# Designing an antibody Fv against a PadR protein

The target is a bacterial transcription regulator PadR N-terminal domain-containing protein.

Target sequence: MAASTSKSDAPALTPAMHHILLALLEGDRHGYAIMQAIELISRGEMRLGPGTLYTSIKKLLDAKLIEETDERPDEDDERRRYYRLSSAGREAVLAETRRLSRLVAFAHKHARHAVLA

Starting Fv, numbered sequentially along its heavy and light chains: VH: DVQLQESGPSLVKPSQTLSLTCSVTGDSVDRDFWSWIRKFPGNRLEYMGYVYNEENTYYNPSLKSRISITRDTSKNQYYLDLNSVTTEDTATYYCANDMLDYWGQGTLVTVSA VL: DIVLTQSPATLSVTPGNSVSLSCRASQSIDDVLHWYQQKSHESPRLLIKYASERASGIPSRFRGRGRGTRFRLSINSVETEDFGMYFCQQWLTDLYTFGGGTKLEIK

The two are predicted to dock like this:
Amino acid sequence: MAASTSKSDAPALTPAMHHILLALLEGDRHGYAIMQAIELISRGEMRLGPGTLYTSIKKLLDAKLIEETDERPDEDDERRRYYRLSSAGREAVLAETRRLSRLVAFAHKHARHAVLA
Amino acid sequence: DVQLQESGPSLVKPSQTLSLTCSVTGDSVDRDFWSWIRKFPGNRLEYMGYVYNEENTYYNPSLKSRISITRDTSKNQYYLDLNSVTTEDTATYYCANDMLDYWGQGTLVTVSA
Amino acid sequence: DIVLTQSPATLSVTPGNSVSLSCRASQSIDDVLHWYQQKSHESPRLLIKYASERASGIPSRFRGRGRGTRFRLSINSVETEDFGMYFCQQWLTDLYTFGGGTKLEIK
């Protein structure tokens, strides 16, 4: 692939960033709960360390795809930060889903012979 | 409030295993990443690794063959085992949470014949 | 490994004056650099997250800046309680690394 700039100035979603957005679709979560959801969504294939996890969260906050929330569940955990999807974050998930759907459709159409071989 | 407290021997002989315990109060060990860090004489800090659960751990590559970090959620503790120590492992050992914003008070471990 | 180089090693200052501490990374770490203070017989205390965000309870006289490979911590109007060691730390990867530290001491 030729070295070229992205079409957009917004940062591209890394796999970690994408999984974090998916983890927040079902509700607000703090960091370890996000990691638990990622393990379930990925069926154990994605396990992030705290550095990668919180750096990815920071990038999503800076891009305004997620935001911090003061709302707490029943637990009294004042020291943990909770995150939720923004409206832009929800739109980013939808856009990524459409993109991946097109790639999957292309792969099925043109790689079908190789898979069946 | 979250508090972390290191415990274990202050003196270990070369070639032995250094074993330390971190006791956590005010939070649950199964709800975070938990780290070990050490400070050598001369004020050099070294990150040693973390444990999240039995299948998600990280060890500093310079220590990988000698280090094990484990947890016991029923006791709300996590542990450091460092095998085959030498005098170069003399340091103050700290336990800390994932963000490294809560630290134990530190425990000095001297490795000496 | 990402190497962090702090300078100067020692900085002598009279209370009331301002200082600036330097941390340089061997490769770009974007803004994923944190600053810690450690006084004698105490554990490290987080001061600045992500190069410029003050941690909870940290006075406004502490200010961080930088991105990429060059970072600075400024302390405006140093107070007697500010003397001690200052470390920069990166966690762009799971192998967190620390700078060698700057000792801030009374002149």

All structures and binding outcomes here are computed predictions, not measurements.

1. Heavy Arg31Ser/Asn56Ser shortens two side chains. Heavy Arg31 packs against and hydrogen-bonds to target Tyr32, forms a salt bridge with target Asp77, and makes a backbone hydrogen bond to the like-charged target Arg80. Heavy Asn56 only grazes the target. What is the net effect on binding?

Result: A predicted net loss, so the starting design remains the reference. The mutant has no reliable pose, but serine is probably too short to replace arginine's contacts.

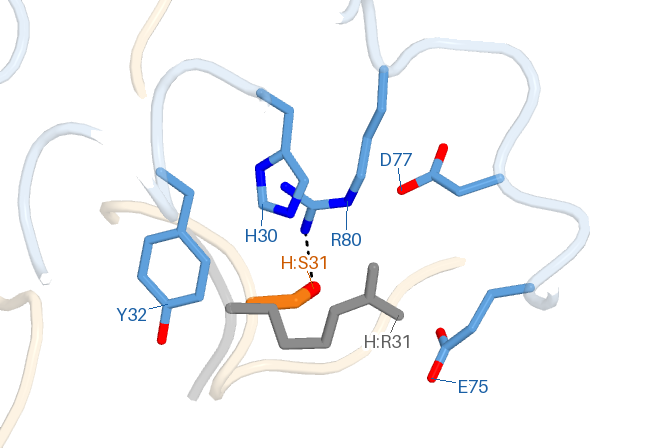
Heavy Arg31Ser is shown with the old side chain gray, the new one orange, and target residues including Tyr32, Asp77 and Arg80 blue. Dashes in these pictures mark polar contacts in a single prediction; a bond that most other predictions lack is treated as absent in the text.

2. Heavy Phe33 rests on target Met35, Gly49 and Pro50, while light Tyr96 hydrogen-bonds to the backbone of target Gly51. Does heavy Phe33Leu with light Tyr96Arg reduce binding?

Result: Yes, predicted binding falls sharply, and no dependable complex emerges. Flat rings may suit this glycine- and proline-rich surface, though either substitution could be responsible.

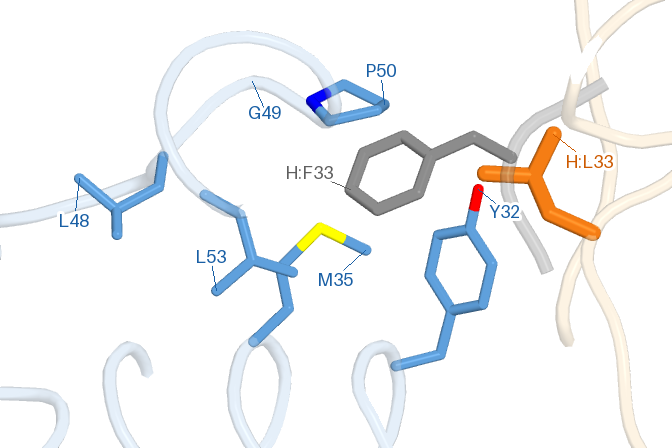
Heavy Phe33Leu appears with target Met35, Gly49 and Pro50.

3. Heavy Tyr50Leu/Tyr52Asn with light Tyr50Ile replaces three tyrosines. Heavy Tyr50 covers target Gly49 and Pro50, and heavy Tyr52 meets target Met35. Light Tyr50 lies against target Lys58 and hydrogen-bonds to the backbone of target Tyr54. Can this mutant out-bind the reference?

Result: No, it is predicted to fall short. Its placement is uncertain, and lost aromatic packing is one plausible cause.

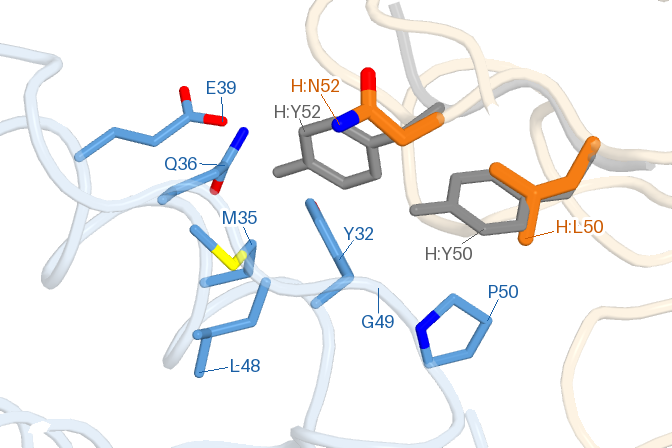
Heavy Tyr50Leu/Tyr52Asn is laid onto the reference pose near target Met35, Gly49 and Pro50.

4. Heavy Arg31 contacts target Tyr32, Asp77 and Arg80, heavy Asp98 hydrogen-bonds to target Tyr54, and light Glu53 brushes target Arg81. What is the net effect of heavy Arg31Tyr/Asp98Trp with light Glu53Gln?

Result: A large loss in predicted binding, with no trustworthy pose. Bulky tryptophan may not fit where the small aspartate meets target Tyr54, although that substitution is not tested alone.

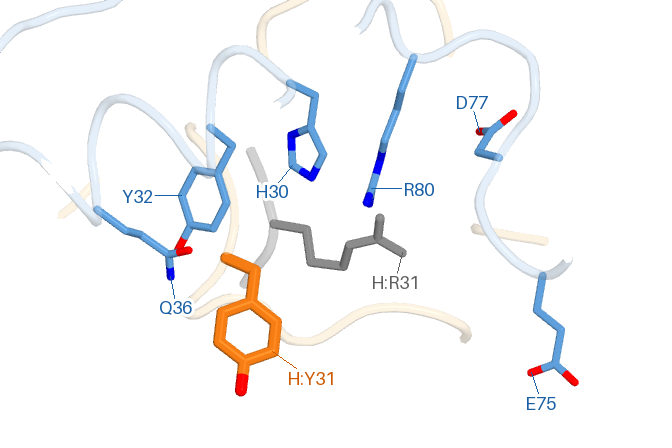
Heavy Arg31Tyr appears with target Tyr32, Asp77 and Arg80.

5. Heavy Tyr52 touches target Met35, light Asp31 forms a salt bridge with target Lys58 but sits near target Asp62, and light Asp94 makes only glancing contact. Does heavy Tyr52Pro with light Asp31Gln/Asp94Asn reduce binding?

Result: No, predicted binding roughly holds, and the reference stays. Heavy Pro52 meets target Tyr32, and heavy Phe33 gains packing with target Tyr32 and Leu53. Light Gln31 makes no lasting contact, and heavy Arg31 loses its salt bridge. New packing may offset the lost charge pairs.

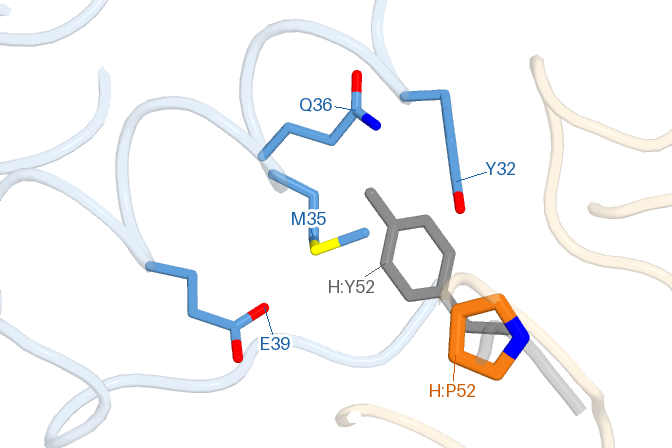
Heavy Tyr52Pro appears with target Tyr32 and Met35.

6. Heavy Phe33 covers target Met35, Gly49 and Pro50, heavy Asn56 sits at the fringe, and heavy Met99 leans on target Tyr54. Can heavy Phe33Met/Asn56Lys/Met99Phe out-bind the reference?

Result: No, it falls far short in the prediction and cannot be placed reliably. Removing the ring at heavy 33 again accompanies a large loss, suggesting that a flexible nonpolar chain is a poor substitute.

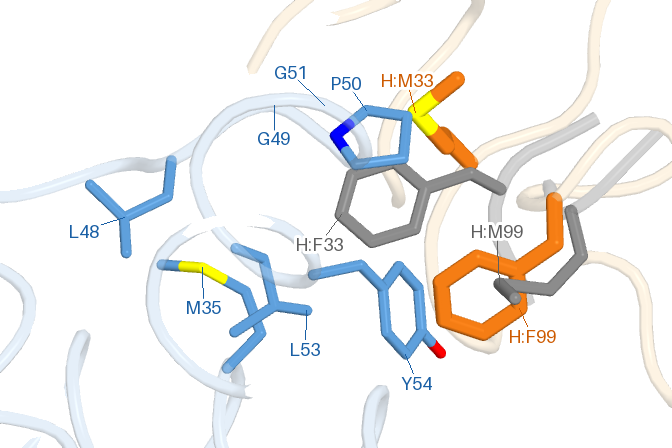
Heavy Phe33Met/Met99Phe is laid onto the reference pose near target Met35, Pro50 and Tyr54.

7. Heavy Glu55 holds target Arg47 through a salt bridge and a backbone hydrogen bond, while heavy Tyr102 skims target Arg79. What is the net effect of heavy Glu55Asp/Tyr102Arg?

Result: A large computed loss, with the pose unresolved. The new arginine might repel target Arg79, or the shorter aspartate might disturb its own loop.

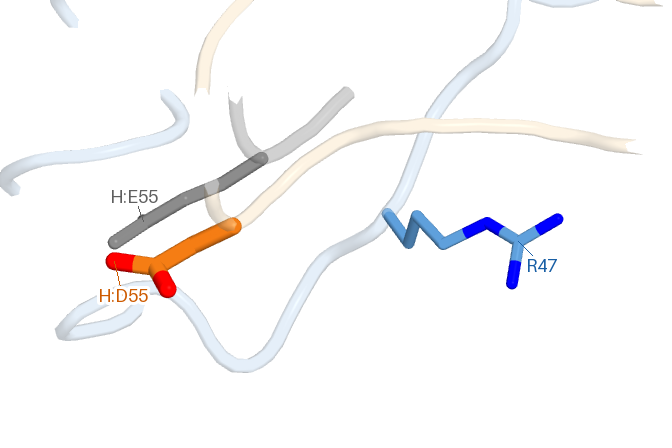
Heavy Glu55Asp appears with target Arg47.

8. Heavy Asp32Phe/Glu55Arg replaces two acidic residues. Heavy Asp32 forms salt bridges with target Arg79 and Arg80, as heavy Glu55 does with target Arg47. Does this mutant reduce binding?

Result: No, it increases predicted binding and becomes the reference. Heavy Phe32 nestles against target Gly31, Tyr32, Met35, Leu53 and Tyr54. Heavy Arg55 keeps the backbone hydrogen bond to target Arg47, and heavy Asn56 gains one to the backbone of target Leu48, while heavy Arg31 loses its bond to target Arg80. An uncharged residue at heavy 32 may suit the largely nonpolar patch nearby, but the two substitutions cannot be credited separately.

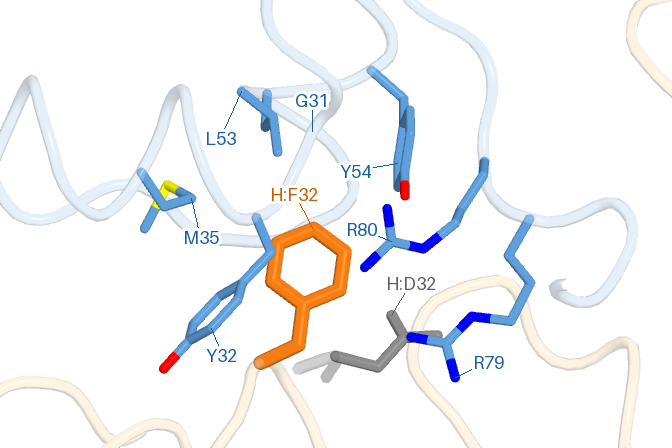
Heavy Asp32Phe appears with target Tyr32, Met35, Tyr54, Arg79 and Arg80.

9. Heavy Asp27 forms a salt bridge with target Arg79, and light Asp94 grazes target Gly49 through Thr52. Can heavy Asp27Ser with light Asp94His out-bind the new reference?

Result: No, it is predicted to fall far short. Without a credible pose, the lost charge pair and crowding by histidine both remain possible causes.

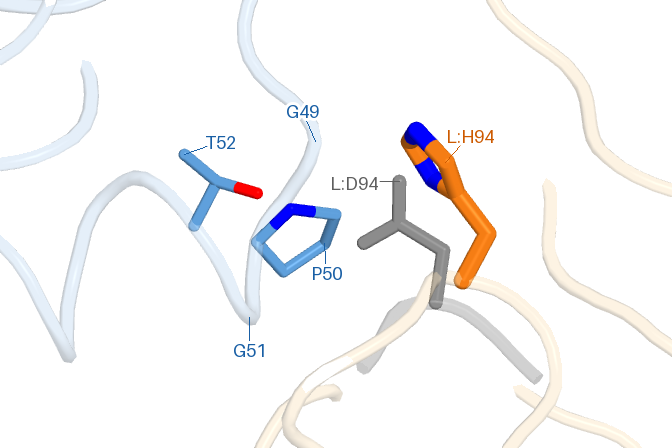
Light Asp94His appears with target Gly49, Pro50, Gly51 and Thr52.

10. Heavy Phe32 occupies the patch around target Tyr32 and Leu53, and light Glu53 has no stable contact. Light Tyr96 rests on target Pro50 and Gly51, hydrogen-bonding to the latter's backbone. What is the net effect of heavy Phe32Pro with light Glu53Leu/Tyr96His?

Result: A large predicted loss, with no settled complex. Proline may distort the heavy-chain loop, and histidine may not reach the backbone as tyrosine does.

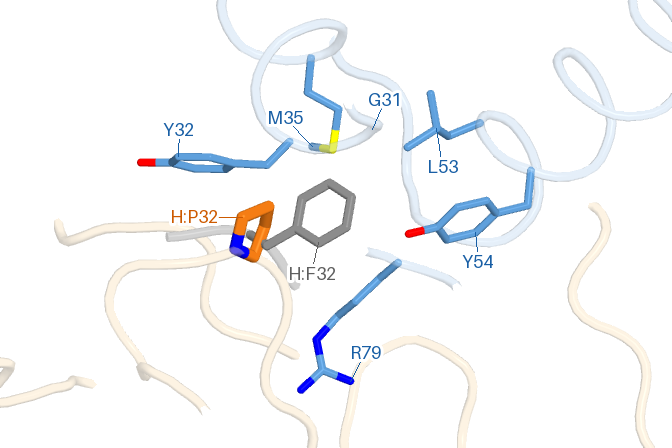
Heavy Phe32Pro appears with target Tyr32, Met35, Leu53 and Tyr54.

11. Heavy Asn56 now lies against target Arg47 and hydrogen-bonds to the backbone of target Leu48, while heavy Tyr102 brushes target Arg79. Does heavy Asn56Ile/Tyr102Lys reduce binding?

Result: Yes, modelled binding drops steeply, and the pose is uncertain. Isoleucine's side chain cannot form hydrogen bonds, which may matter here, though the lysine could also contribute.

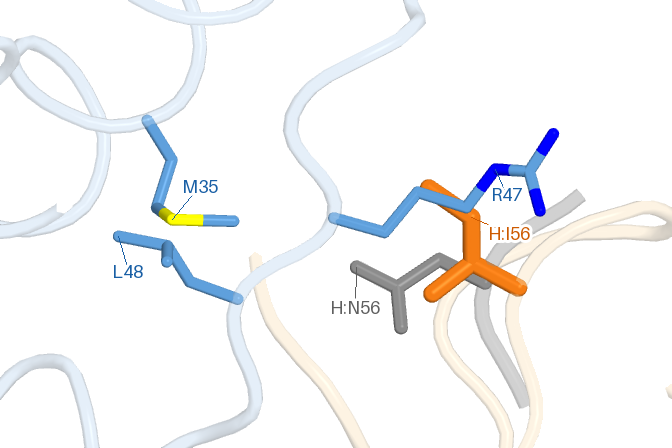
Heavy Asn56Ile is laid onto the reference pose near target Met35, Arg47 and Leu48.

12. Heavy Arg31Tyr/Phe32Ser/Tyr52Phe changes three residues that touch target Tyr32. Heavy Phe32 also covers the surrounding patch, and heavy Tyr52 meets target Met35 and hydrogen-bonds to target Glu39. Can this mutant out-bind the reference?

Result: Yes, it is predicted to, and it becomes the reference. Heavy Tyr31 packs against target Tyr32 and Arg80, heavy Phe52 keeps its packing without the hydrogen bond, and heavy Ser32 scarcely reaches the target. A neutral ring at heavy 31 may suit this arginine-bearing edge, but the contacts do not explain why giving up heavy Phe32 is tolerated.

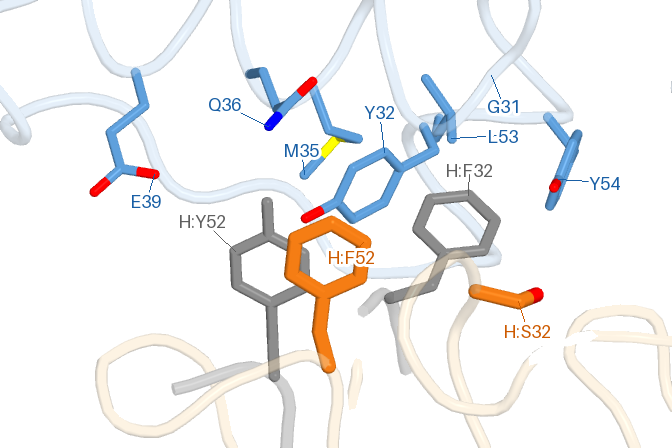
Heavy Phe32Ser/Tyr52Phe appears with target Tyr32, Met35, Glu39 and Tyr54.

13. Heavy Met99 leans on target Tyr54, while heavy Asp30 and light Asp94 only skim target Tyr32 and Gly49, respectively. What is the net effect of heavy Asp30Thr/Met99Glu with light Asp94Asn?

Result: A net gain in predicted binding, and all three substitutions are carried forward. Each new residue touches what its predecessor did, and heavy Gly26 loses a backbone hydrogen bond to target Arg79. These contacts leave the gain unexplained.

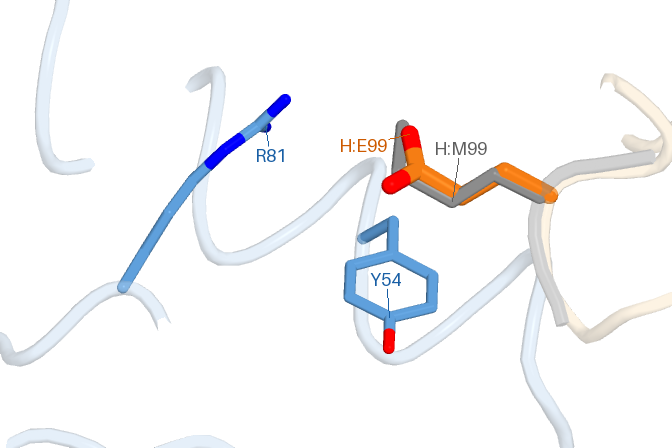
Heavy Met99Glu appears with target Tyr54 and Arg81.

14. Heavy Phe33 now sits among target Met35, Leu48, Gly49, Pro50 and Leu53, whereas light Leu92 just reaches target Thr52. Does heavy Phe33Leu with light Leu92His reduce binding?

Result: Yes, predicted binding falls greatly, with no reliable pose. Heavy Phe33Leu has now fared badly alongside two different substitutions, strengthening the inference that this site needs the ring.

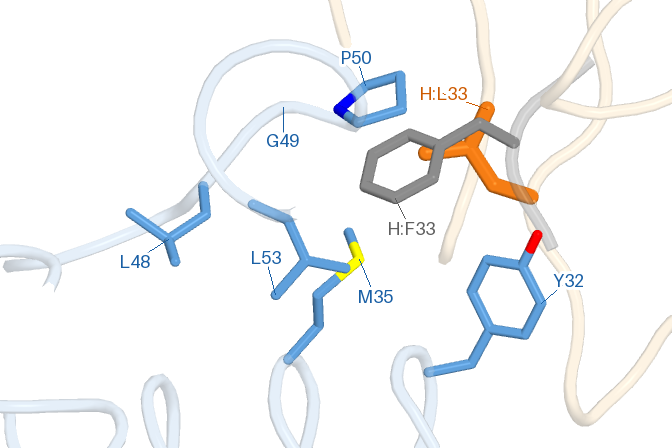
Heavy Phe33Leu appears with target Met35, Leu48, Pro50 and Leu53.

15. Heavy Arg55 now forms a salt bridge with target Glu39 as well as its backbone hydrogen bond to target Arg47. Light Leu92 grazes target Thr52. Can heavy Arg55Tyr with light Leu92Ser out-bind the reference?

Result: No, its computed binding falls short. Heavy Tyr55 keeps only the backbone bond, and light Ser92 makes no lasting contact. Losing the charge pair with target Glu39 is a likely contributor.

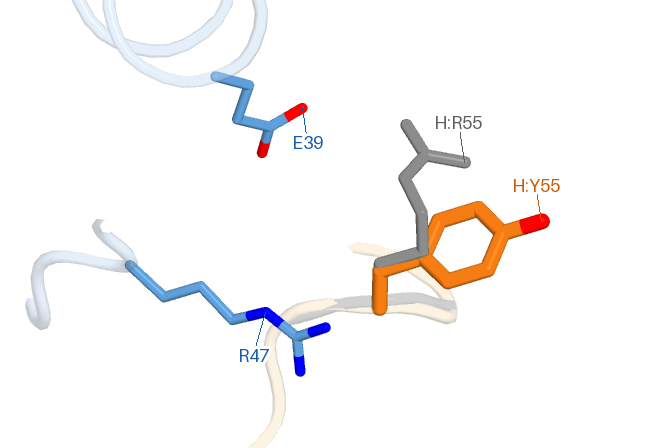
Heavy Arg55Tyr appears with target Glu39 and Arg47.

16. Heavy Phe33 sits between target Met35 and Pro50, heavy Tyr50 covers target Gly49 and Pro50, and heavy Asp98 hydrogen-bonds to target Tyr54. What is the net effect of heavy Phe33Tyr/Tyr50Phe/Asp98Ile?

Result: A large predicted loss. Heavy Tyr33 hydrogen-bonds to the backbone of target Leu48 but leaves target Met35. Heavy Phe50 keeps its packing, heavy Ile98 disengages, and light Tyr96 loses target Pro50. These losses apparently outweigh the new hydrogen bonds, which also link heavy Asn53 and Asn56 to target Glu39.

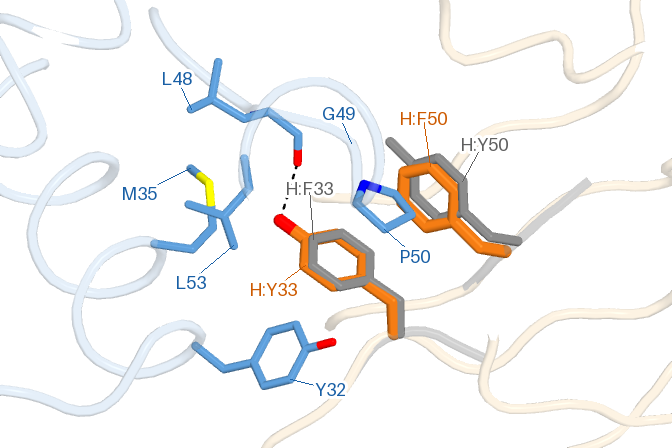
Heavy Phe33Tyr/Tyr50Phe appears with target Met35, Leu48, Gly49 and Pro50.

17. Heavy Tyr31 contacts target Tyr32 and Arg80, heavy Arg55 engages target Glu39 and Arg47, and heavy Tyr102 has no persistent contact. Does heavy Tyr31Phe/Arg55Pro/Tyr102Arg reduce binding?

Result: Yes, predicted binding drops sharply. Heavy Phe31 retains only target Tyr32, and heavy Pro55 rests on target Arg47 without the salt bridge or backbone bond. Heavy Phe33, light Tyr50 and light Tyr96 also lose contacts, suggesting a shift across the interface.

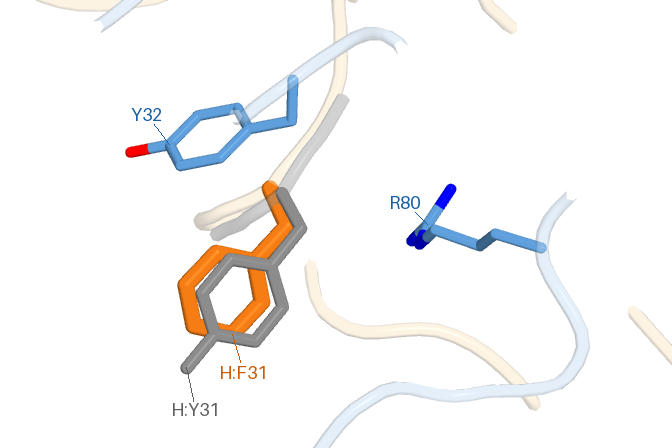
Heavy Tyr31Phe appears with target Tyr32 and Arg80.

The best design is mutant 13, which differs from the start by heavy Asp30Thr/Arg31Tyr/Asp32Ser/Tyr52Phe/Glu55Arg/Met99Glu and light Asp94Asn. It is predicted to bind far better than the starting Fv, with moderate confidence in the modelled interface.

Final sequence: VH: DVQLQESGPSLVKPSQTLSLTCSVTGDSVTYSFWSWIRKFPGNRLEYMGYVFNERNTYYNPSLKSRISITRDTSKNQYYLDLNSVTTEDTATYYCANDELDYWGQGTLVTVSA VL: DIVLTQSPATLSVTPGNSVSLSCRASQSIDDVLHWYQQKSHESPRLLIKYASERASGIPSRFRGRGRGTRFRLSINSVETEDFGMYFCQQWLTNLYTFGGGTKLEIK

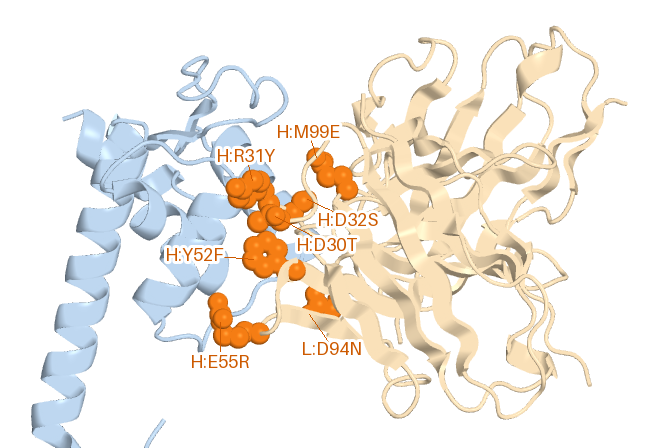
The final complex shows the target in pale blue and the binder in pale orange, with side chains that differ from the start as orange spheres.

The predictions favor aromatic side chains around target Gly49, Pro50 and Gly51, where a loop enters a helix. Heavy Phe33, heavy Tyr50, light Trp91 and light Tyr96 supply them, and the case for phenylalanine at heavy 33 is strongest. Heavy Tyr31 and Phe52 extend the packing over target Tyr32, while light Tyr50 covers target Thr55 and Lys58.

Around this core, the predictions favor an uncharged residue at heavy 32, arginine at heavy 55 facing target Glu39, and asparagine at heavy 56 for the backbone of target Leu48. Heavy Asp98 and Glu99 sit against target Tyr54. Designs fare worse with hydrophobic replacements at heavy 98, proline at heavy 32 or 55, positive charge at heavy 102, or the loss of heavy Phe33 or light Tyr96. Because every mutant combines substitutions, each of these preferences remains an inference.